Biochemist: The target is a YopX protein domain-containing protein, with this sequence: MYGWIITRDVLFEKGDHSEAETEKIGTMGGHNTTFSKEEILKGVAFQMYDDDMNLYYEGKIVGDYDGFEPLDDFGMPNAGCTSIWYNGKQL

The starting minibinder is: QEYTDYQVYLIYKEYKRLREEGENGEDAARLAELKEIVQTPEFREGMAALERRMEEVGIPFRFRLN

Here is the predicted structure of the unmutated complex.
Amino acid sequence: MYGWIITRDVLFEKGDHSEAETEKIGTMGGHNTTFSKEEILKGVAFQMYDDDMNLYYEGKIVGDYDGFEPLDDFGMPNAGCTSIWYNGKQL
Amino acid sequence: QEYTDYQVYLIYKEYKRLREEGENGEDAARLAELKEIVQTPEFREGMAALERRMEEVGIPFRFRLN
Repeated sequence: MYGWIITRDVLFEKGDHSEAETEKIGTMGGHNTTFSKEEILKGVAFQMYDDDMNLYYEGKIVGDYDGFEPLDDFGMPNAGCTSIWYNGKQL
Repeated sequence: QEYTDYQVYLIYKEYKRLREEGENGEDAARLAELKEIVQTPEFREGMAALERRMEEVGIPFRFRLN
């Protein structure tokens, strides 16, 4: 069981929009709430980029994860992210 | 190396999913194909490479084929 949250949405950062993906939460099976938002925010930081190394999203992840879940669940299908980074290194 | 890290990840996820669901017969041929793939030296090398990458970035993940 894993949980991730988007903490920064660079694609919408300039627009002061209430509909940014900030605080979007994902888990195995979609809408599972096994982890609280507060718990996920204490997790390991990740960043997702496109092919040109443009930053699209930052977030946090907790639980039993393989590291690709934010990219597979959200970054790629939602915005076309192609890489996810942890601790300054690309997975 | 024959497989990229992301290809290894996707194949592994499908294999684990079908292991849990494959008794329905509908996906039995695909499960059999995946069972062959995960036993190949090429795929095993890919899994080892991805585990090393995961360790380098600080993710304590291990593949479990059984």

Structural biologist: Every structure and outcome here is predicted, and none comes from a measurement.

Biochemist: Does changing binder Ile59 to Asn weaken or strengthen the grip on the target?

Structural biologist: It is predicted to weaken it greatly. Ile59 sits in a loop and rests against target Tyr65, Asp66, Tyr86 and Leu91. With Asn, the binder has no reliable placement. A polar amide probably suits this largely hydrophobic patch poorly.

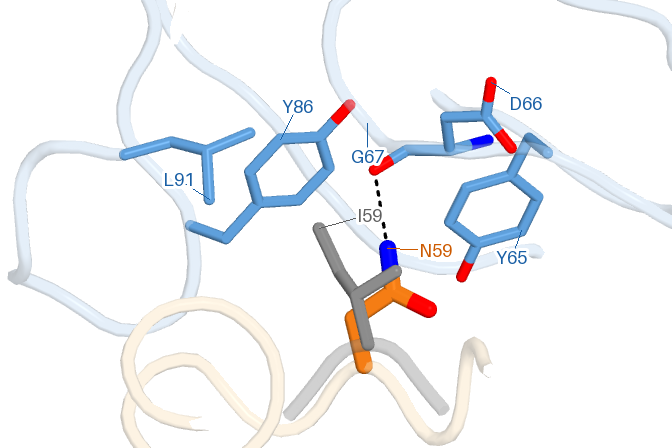
Binder Ile59 to Asn, with the old side chain gray, the new one orange, and target residues, including Tyr65, Tyr86 and Leu91, blue. Each close-up shows one of several predicted models, with close polar atoms joined by dashes; the discussion ignores those that don't recur across predictions.

Biochemist: Is the Leu50 to Ile variant an upgrade or a downgrade for binding?

Structural biologist: A large predicted downgrade. Leu50, in helix 3, touches target Phe68, and the replacement leaves the binding arrangement uncertain. Both side chains are hydrophobic, so shape may be the issue, since Ile branches closer to the backbone.

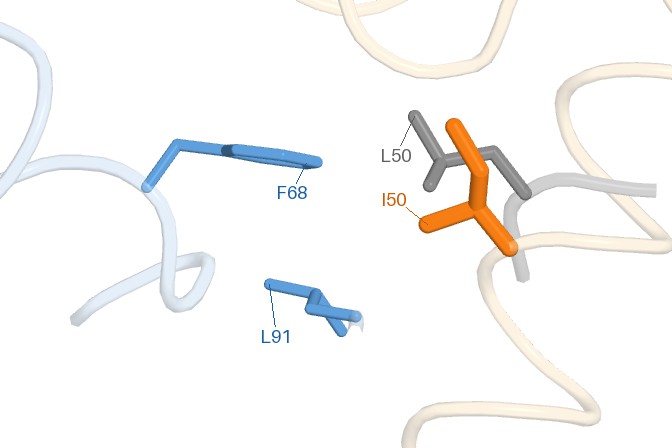
Binder Leu50 to Ile, beside target Phe68 and Leu91.

Biochemist: What happens to binding in the Ile59 to Gln variant?

Structural biologist: It likely drops sharply, and no dependable model of the complex emerges. Gln reaches farther than Asn, but it still offers an amide where Ile presents hydrocarbon to target Tyr65, Tyr86 and Leu91.

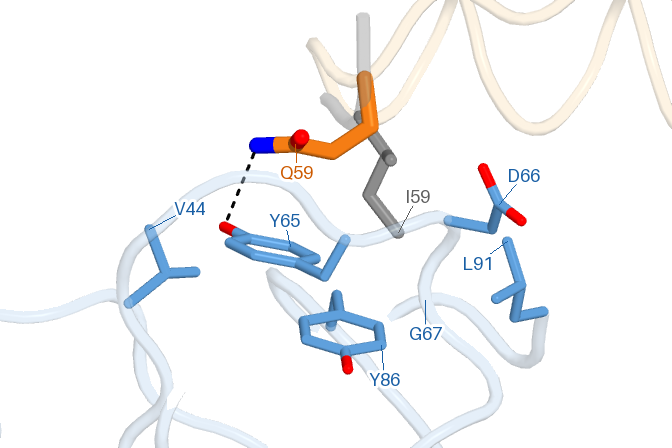
Binder Ile59 to Gln, with target Tyr65, Asp66, Tyr86 and Leu91.

Biochemist: If the current lead acquires Ile59 to Ser, which way does binding move?

Structural biologist: Downward, most likely, though less steeply than with the amides. The binder's position is again unclear. Small, polar Ser presumably cannot replace the packing of Ile against the target's tyrosines, but the milder loss is unexplained.

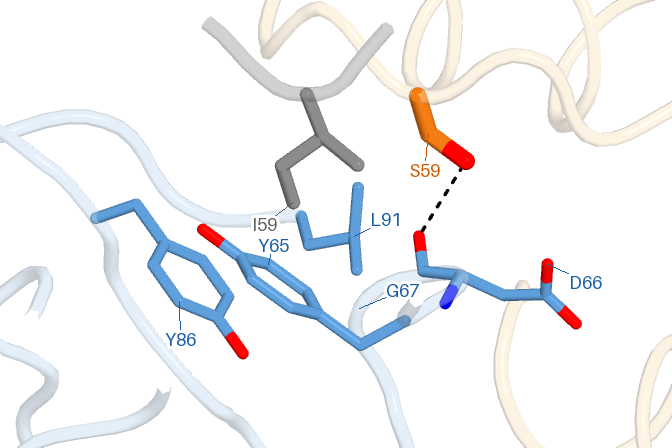
Binder Ile59 to Ser, with target Tyr65, Asp66, Tyr86 and Leu91.

Biochemist: Does Phe61 to Met loosen or tighten the binder's grip?

Structural biologist: Neither; the predicted grip is essentially unchanged. Phe61, in a loop, lies against target Asp66, while Met finds no lasting partner. Binder Asp5 and Tyr9 gain packing on target Phe68 and Glu69, respectively, and binder Arg53 hydrogen-bonds to the backbone of target Gln90. However, binder Leu50 and Met54 leave target Phe68, and Met54 also leaves target Leu91. The starting design remains the current lead.

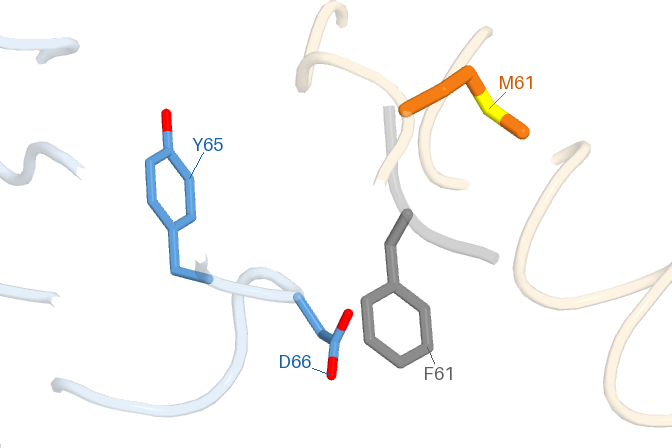
Binder Phe61 to Met, near target Tyr65 and Asp66.

Biochemist: For binding, is Ile59 to Tyr an upgrade or a downgrade?

Structural biologist: A severe downgrade in the predictions, with no trustworthy placement on the target. An aromatic ring might seem a good partner for target Tyr65 and Tyr86, but its bulk and hydroxyl may not fit where compact Ile does.

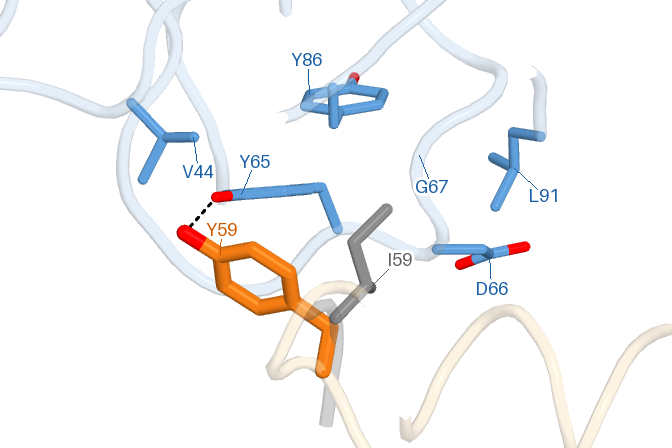
Binder Ile59 to Tyr, with target Tyr65, Asp66, Tyr86 and Leu91.

Biochemist: What does Phe61 to Tyr do to binding?

Structural biologist: It likely goes up, and this variant becomes the current lead. Tyr61 gives up the contact with target Asp66 and makes no stable new one. As with Met, binder Asp5 and Tyr9 gain packing on target Phe68 and Glu69, while binder Leu50 and Met54 lose packing. This time binder Lys13 also forms a salt bridge with target Asp73. The benefit therefore looks indirect, perhaps from a shift in how helix 1 sits.

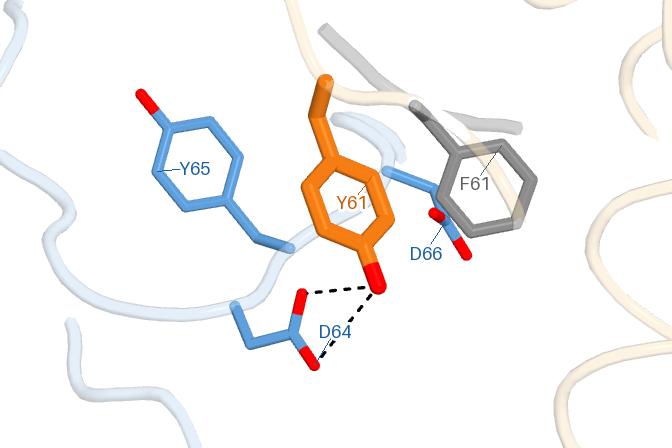
Binder Phe61 to Tyr, near target Asp64, Tyr65 and Asp66.

Biochemist: Suppose the current lead takes on Val57 to Leu. Where does binding go?

Structural biologist: Far downward, most likely. Val57, in helix 3, nestles against target Tyr86, Lys89 and Leu91, and its backbone hydrogen-bonds to target Asn87. With Leu, the complex cannot be modelled confidently. The site may have too little room for a longer side chain.

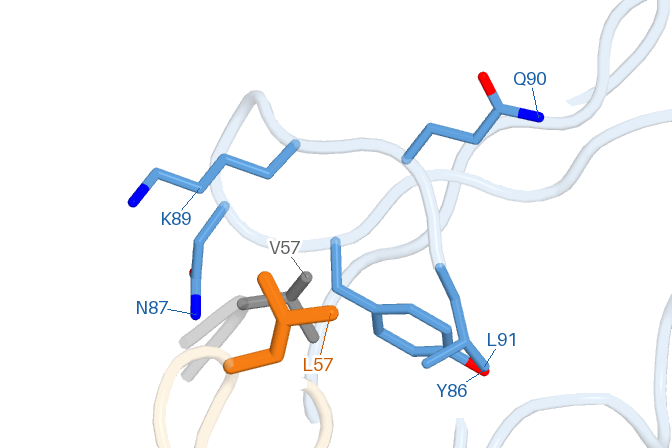
Binder Val57 to Leu, among target Tyr86, Asn87, Lys89 and Leu91.

Biochemist: Does Glu20 to Ile weaken or strengthen the binder's hold?

Structural biologist: Neither, as far as the predictions show, so Glu stays. From helix 1, Glu20 hydrogen-bonds to target His31 and Asn32. Ile loses those bonds and has no consistent contact, while binder Pro60 picks up packing on target Tyr65. The bonds may be worth little, as is common when water can replace them.

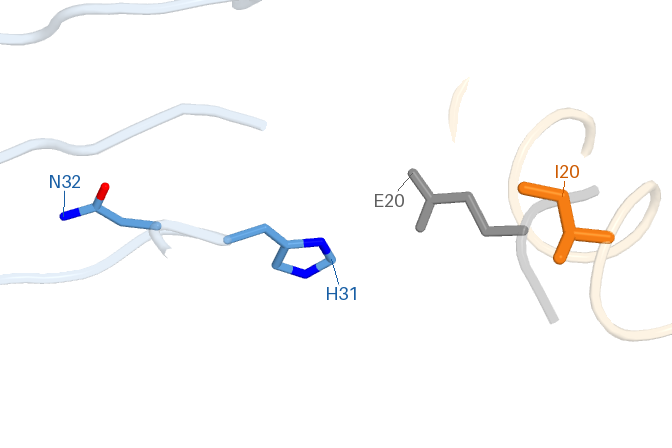
Binder Glu20 to Ile, near target His31 and Asn32.

Biochemist: Is Glu20 to Arg an upgrade or a downgrade?

Structural biologist: A sideways move for predicted binding, and it is not kept. Arg also lets go of target His31 and Asn32 without settling elsewhere. Tolerance of a reversed charge suggests that this position contributes little.

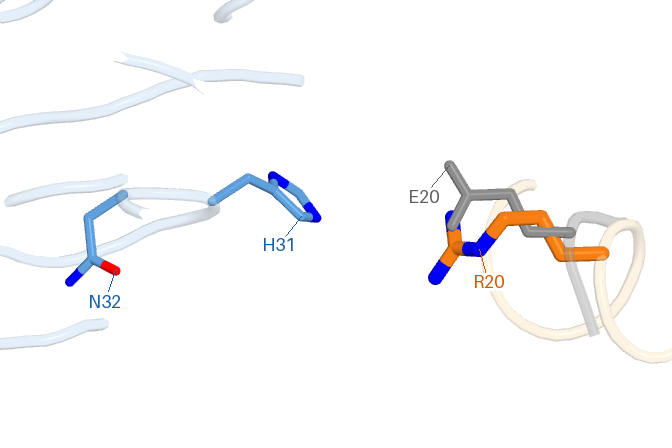
Binder Glu20 to Arg, near target His31 and Asn32.

Biochemist: What happens to binding with Val57 to Met?

Structural biologist: It likely falls a long way. The fit against target Tyr86, Lys89 and Leu91 gives way to an uncertain arrangement. Even flexible Met fares like Leu, supporting the idea that this site needs a short side chain.

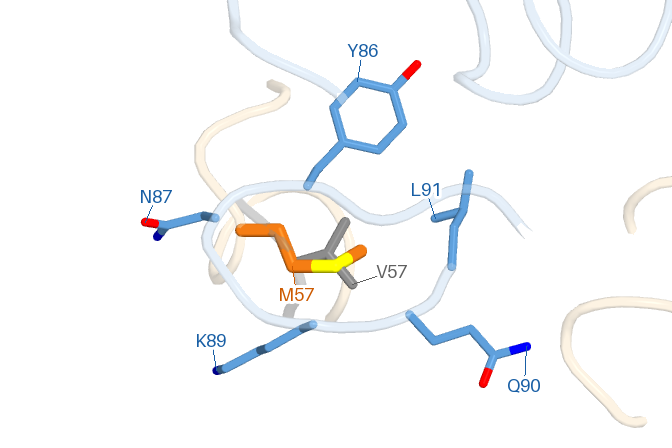
Binder Val57 to Met, among target Tyr86, Asn87, Lys89 and Leu91.

Biochemist: If Arg53 to Leu enters the current lead, in which direction does binding move?

Structural biologist: Downward, most likely. Arg53, in helix 3, leans on target Leu91 and hydrogen-bonds to the backbone of target Gln90. Leu keeps the packing but cannot make that bond. Binder Val57 also loses target Leu91, and binder Glu56 trades its backbone hydrogen bond to target Lys89 for a salt bridge. Arg may suit this spot because it combines a hydrocarbon stem with a hydrogen-bonding tip.

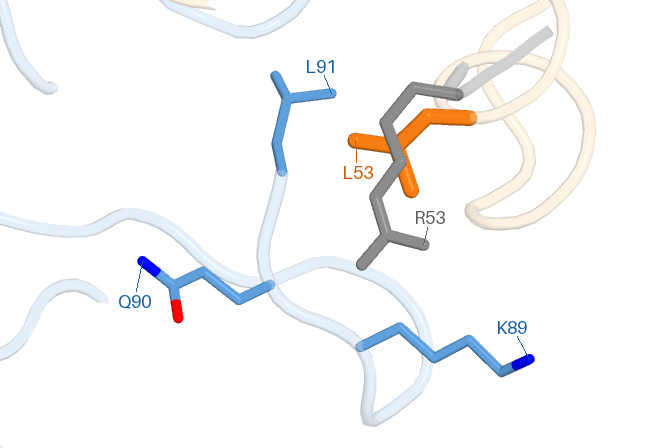
Binder Arg53 to Leu, beside target Lys89, Gln90 and Leu91.

Biochemist: Does Phe63 to Arg weaken or strengthen the grip?

Structural biologist: It is predicted to strengthen it, so Arg63 joins Tyr61 in the current lead. Phe63, in a loop, touches target Asp66. Arg63 has no persistent contact, but neighbouring binder Arg64 gains a hydrogen bond to the backbone of target Tyr65. A positive charge may suit this acidic stretch better than a hydrophobic ring, although no direct pairing by Arg63 shows that.

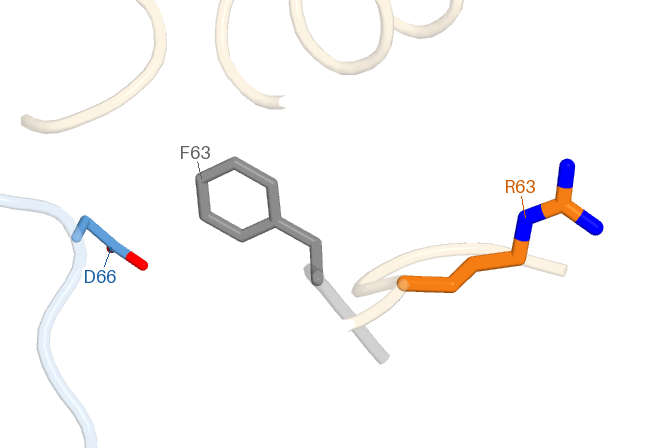
Binder Phe63 to Arg, near target Asp66.

Biochemist: For binding, is Tyr9 to Trp a step up or a step down?

Structural biologist: Neither; it is computed to be about level, and Tyr stays. Tyr9, in helix 1, lies across target Asp66, Phe68, Glu69 and Asp72. Trp covers the same residues, with the hydrogen bond moving from Asp72 to Asp66. Binder Ile59 gains packing on target Asp66 and Leu91, but binder Lys13 loses its bridge to target Asp73, and binder Arg64 its bond to target Tyr65. These changes plausibly cancel.

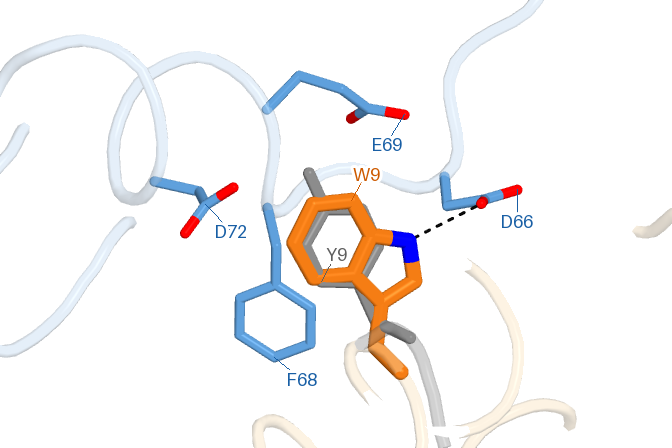
Binder Tyr9 to Trp, with target Asp66, Phe68, Glu69 and Asp72.

Biochemist: What becomes of binding in the Leu50 to Phe variant?

Structural biologist: It likely rises, and the replacement is carried into the current lead. By now Leu50 only grazes target Phe68, whereas Phe reaches target Asp66, Phe68 and Leu91. The larger ring seems to fill space that Leu leaves open. Binder Lys16 and Arg62 also gain salt bridges to target Asp66, and binder Ile59 gains packing on target Leu91, though binder Tyr9 loses its hydrogen bond to target Asp72.

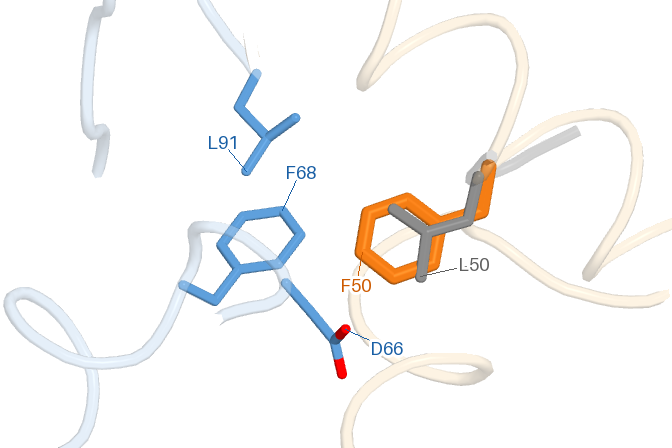
Binder Leu50 to Phe, with target Asp66, Phe68 and Leu91.

Biochemist: Imagine the current lead with Ile59 to Val. Which way does binding shift?

Structural biologist: Downward, most likely. Val still meets target Tyr65 and Tyr86 but no longer reaches Leu91. Binder Pro60 gains contact with target Tyr65, while binder Arg62 loses its bridge to target Asp66. The extra carbon of Ile appears to help it span the patch.

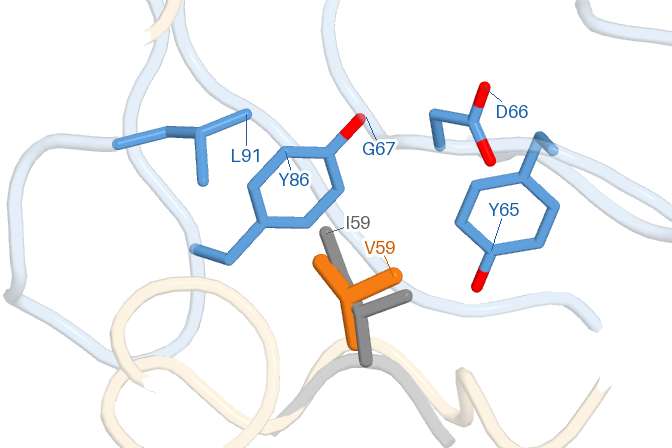
Binder Ile59 to Val, with target Tyr65, Asp66, Tyr86 and Leu91.

Biochemist: Does Asp5 to Ile loosen or tighten the binder's hold?

Structural biologist: It is expected to loosen it greatly. At this helix 1 position, both side chains touch target Phe68. Binder Arg53 gains packing on target Leu91, and binder Arg64 loses a salt bridge to target Asp66. That loss may contribute, but the contacts do not readily explain so large a drop.

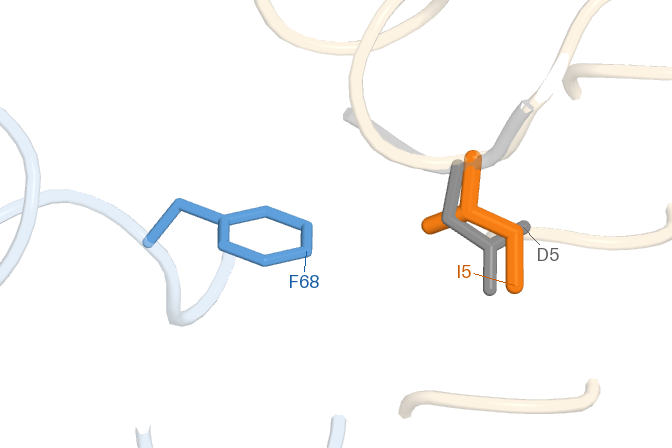
Binder Asp5 to Ile, beside target Phe68.

Biochemist: Which design comes out best overall?

Structural biologist: The one combining Phe61 to Tyr, Phe63 to Arg and Leu50 to Phe. Its predicted binding is far better than the starting design's, and its interface is modelled with confidence.

Its sequence is: QEYTDYQVYLIYKEYKRLREEGENGEDAARLAELKEIVQTPEFREGMAAFERRMEEVGIPYRRRLN

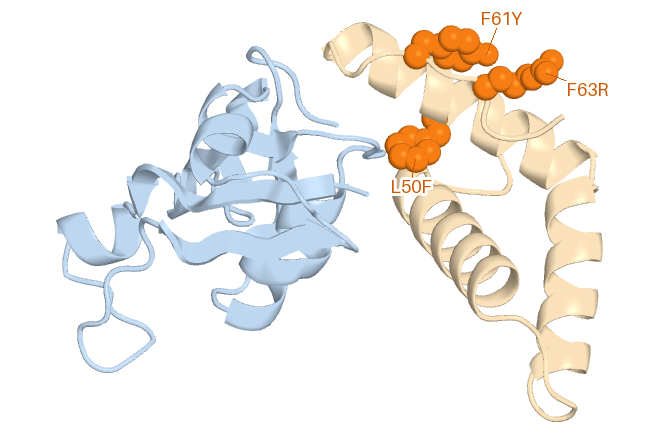
The whole final complex, with the target pale blue, the binder pale orange, and side chains that differ from the start as orange spheres.

Biochemist: So what does this target want from a binder?

Structural biologist: The predictions favor closely fitted hydrophobic packing, bordered by positive charge. On the binder, that means aromatic Phe50 against target Phe68 and Leu91, short Val57 against target Tyr86, Lys89 and Leu91, and Ile59 spanning target Tyr65, Tyr86 and Leu91. Binder Tyr6 and Tyr9 add rings around target Phe68, with Trp about as good at position 9. Binder Arg53 supplies a hydrogen bond to the target's backbone.

Around that core, binder Lys13 pairs with target Asp72, and binder Lys16, Arg62 and Arg64 gather at target Asp66, with Arg62 also reaching target Asp64. Binder Tyr61 and Arg63 are favored over Phe, apparently indirectly, while position 20 accepts quite different side chains.

The predictions argue against polar, bulky or shortened side chains at binder position 59, longer ones at 57, Ile at 50 or 5, and Leu at 53. Being hydrophobic is not enough here; a side chain also seems to need the length and branching that fit its site.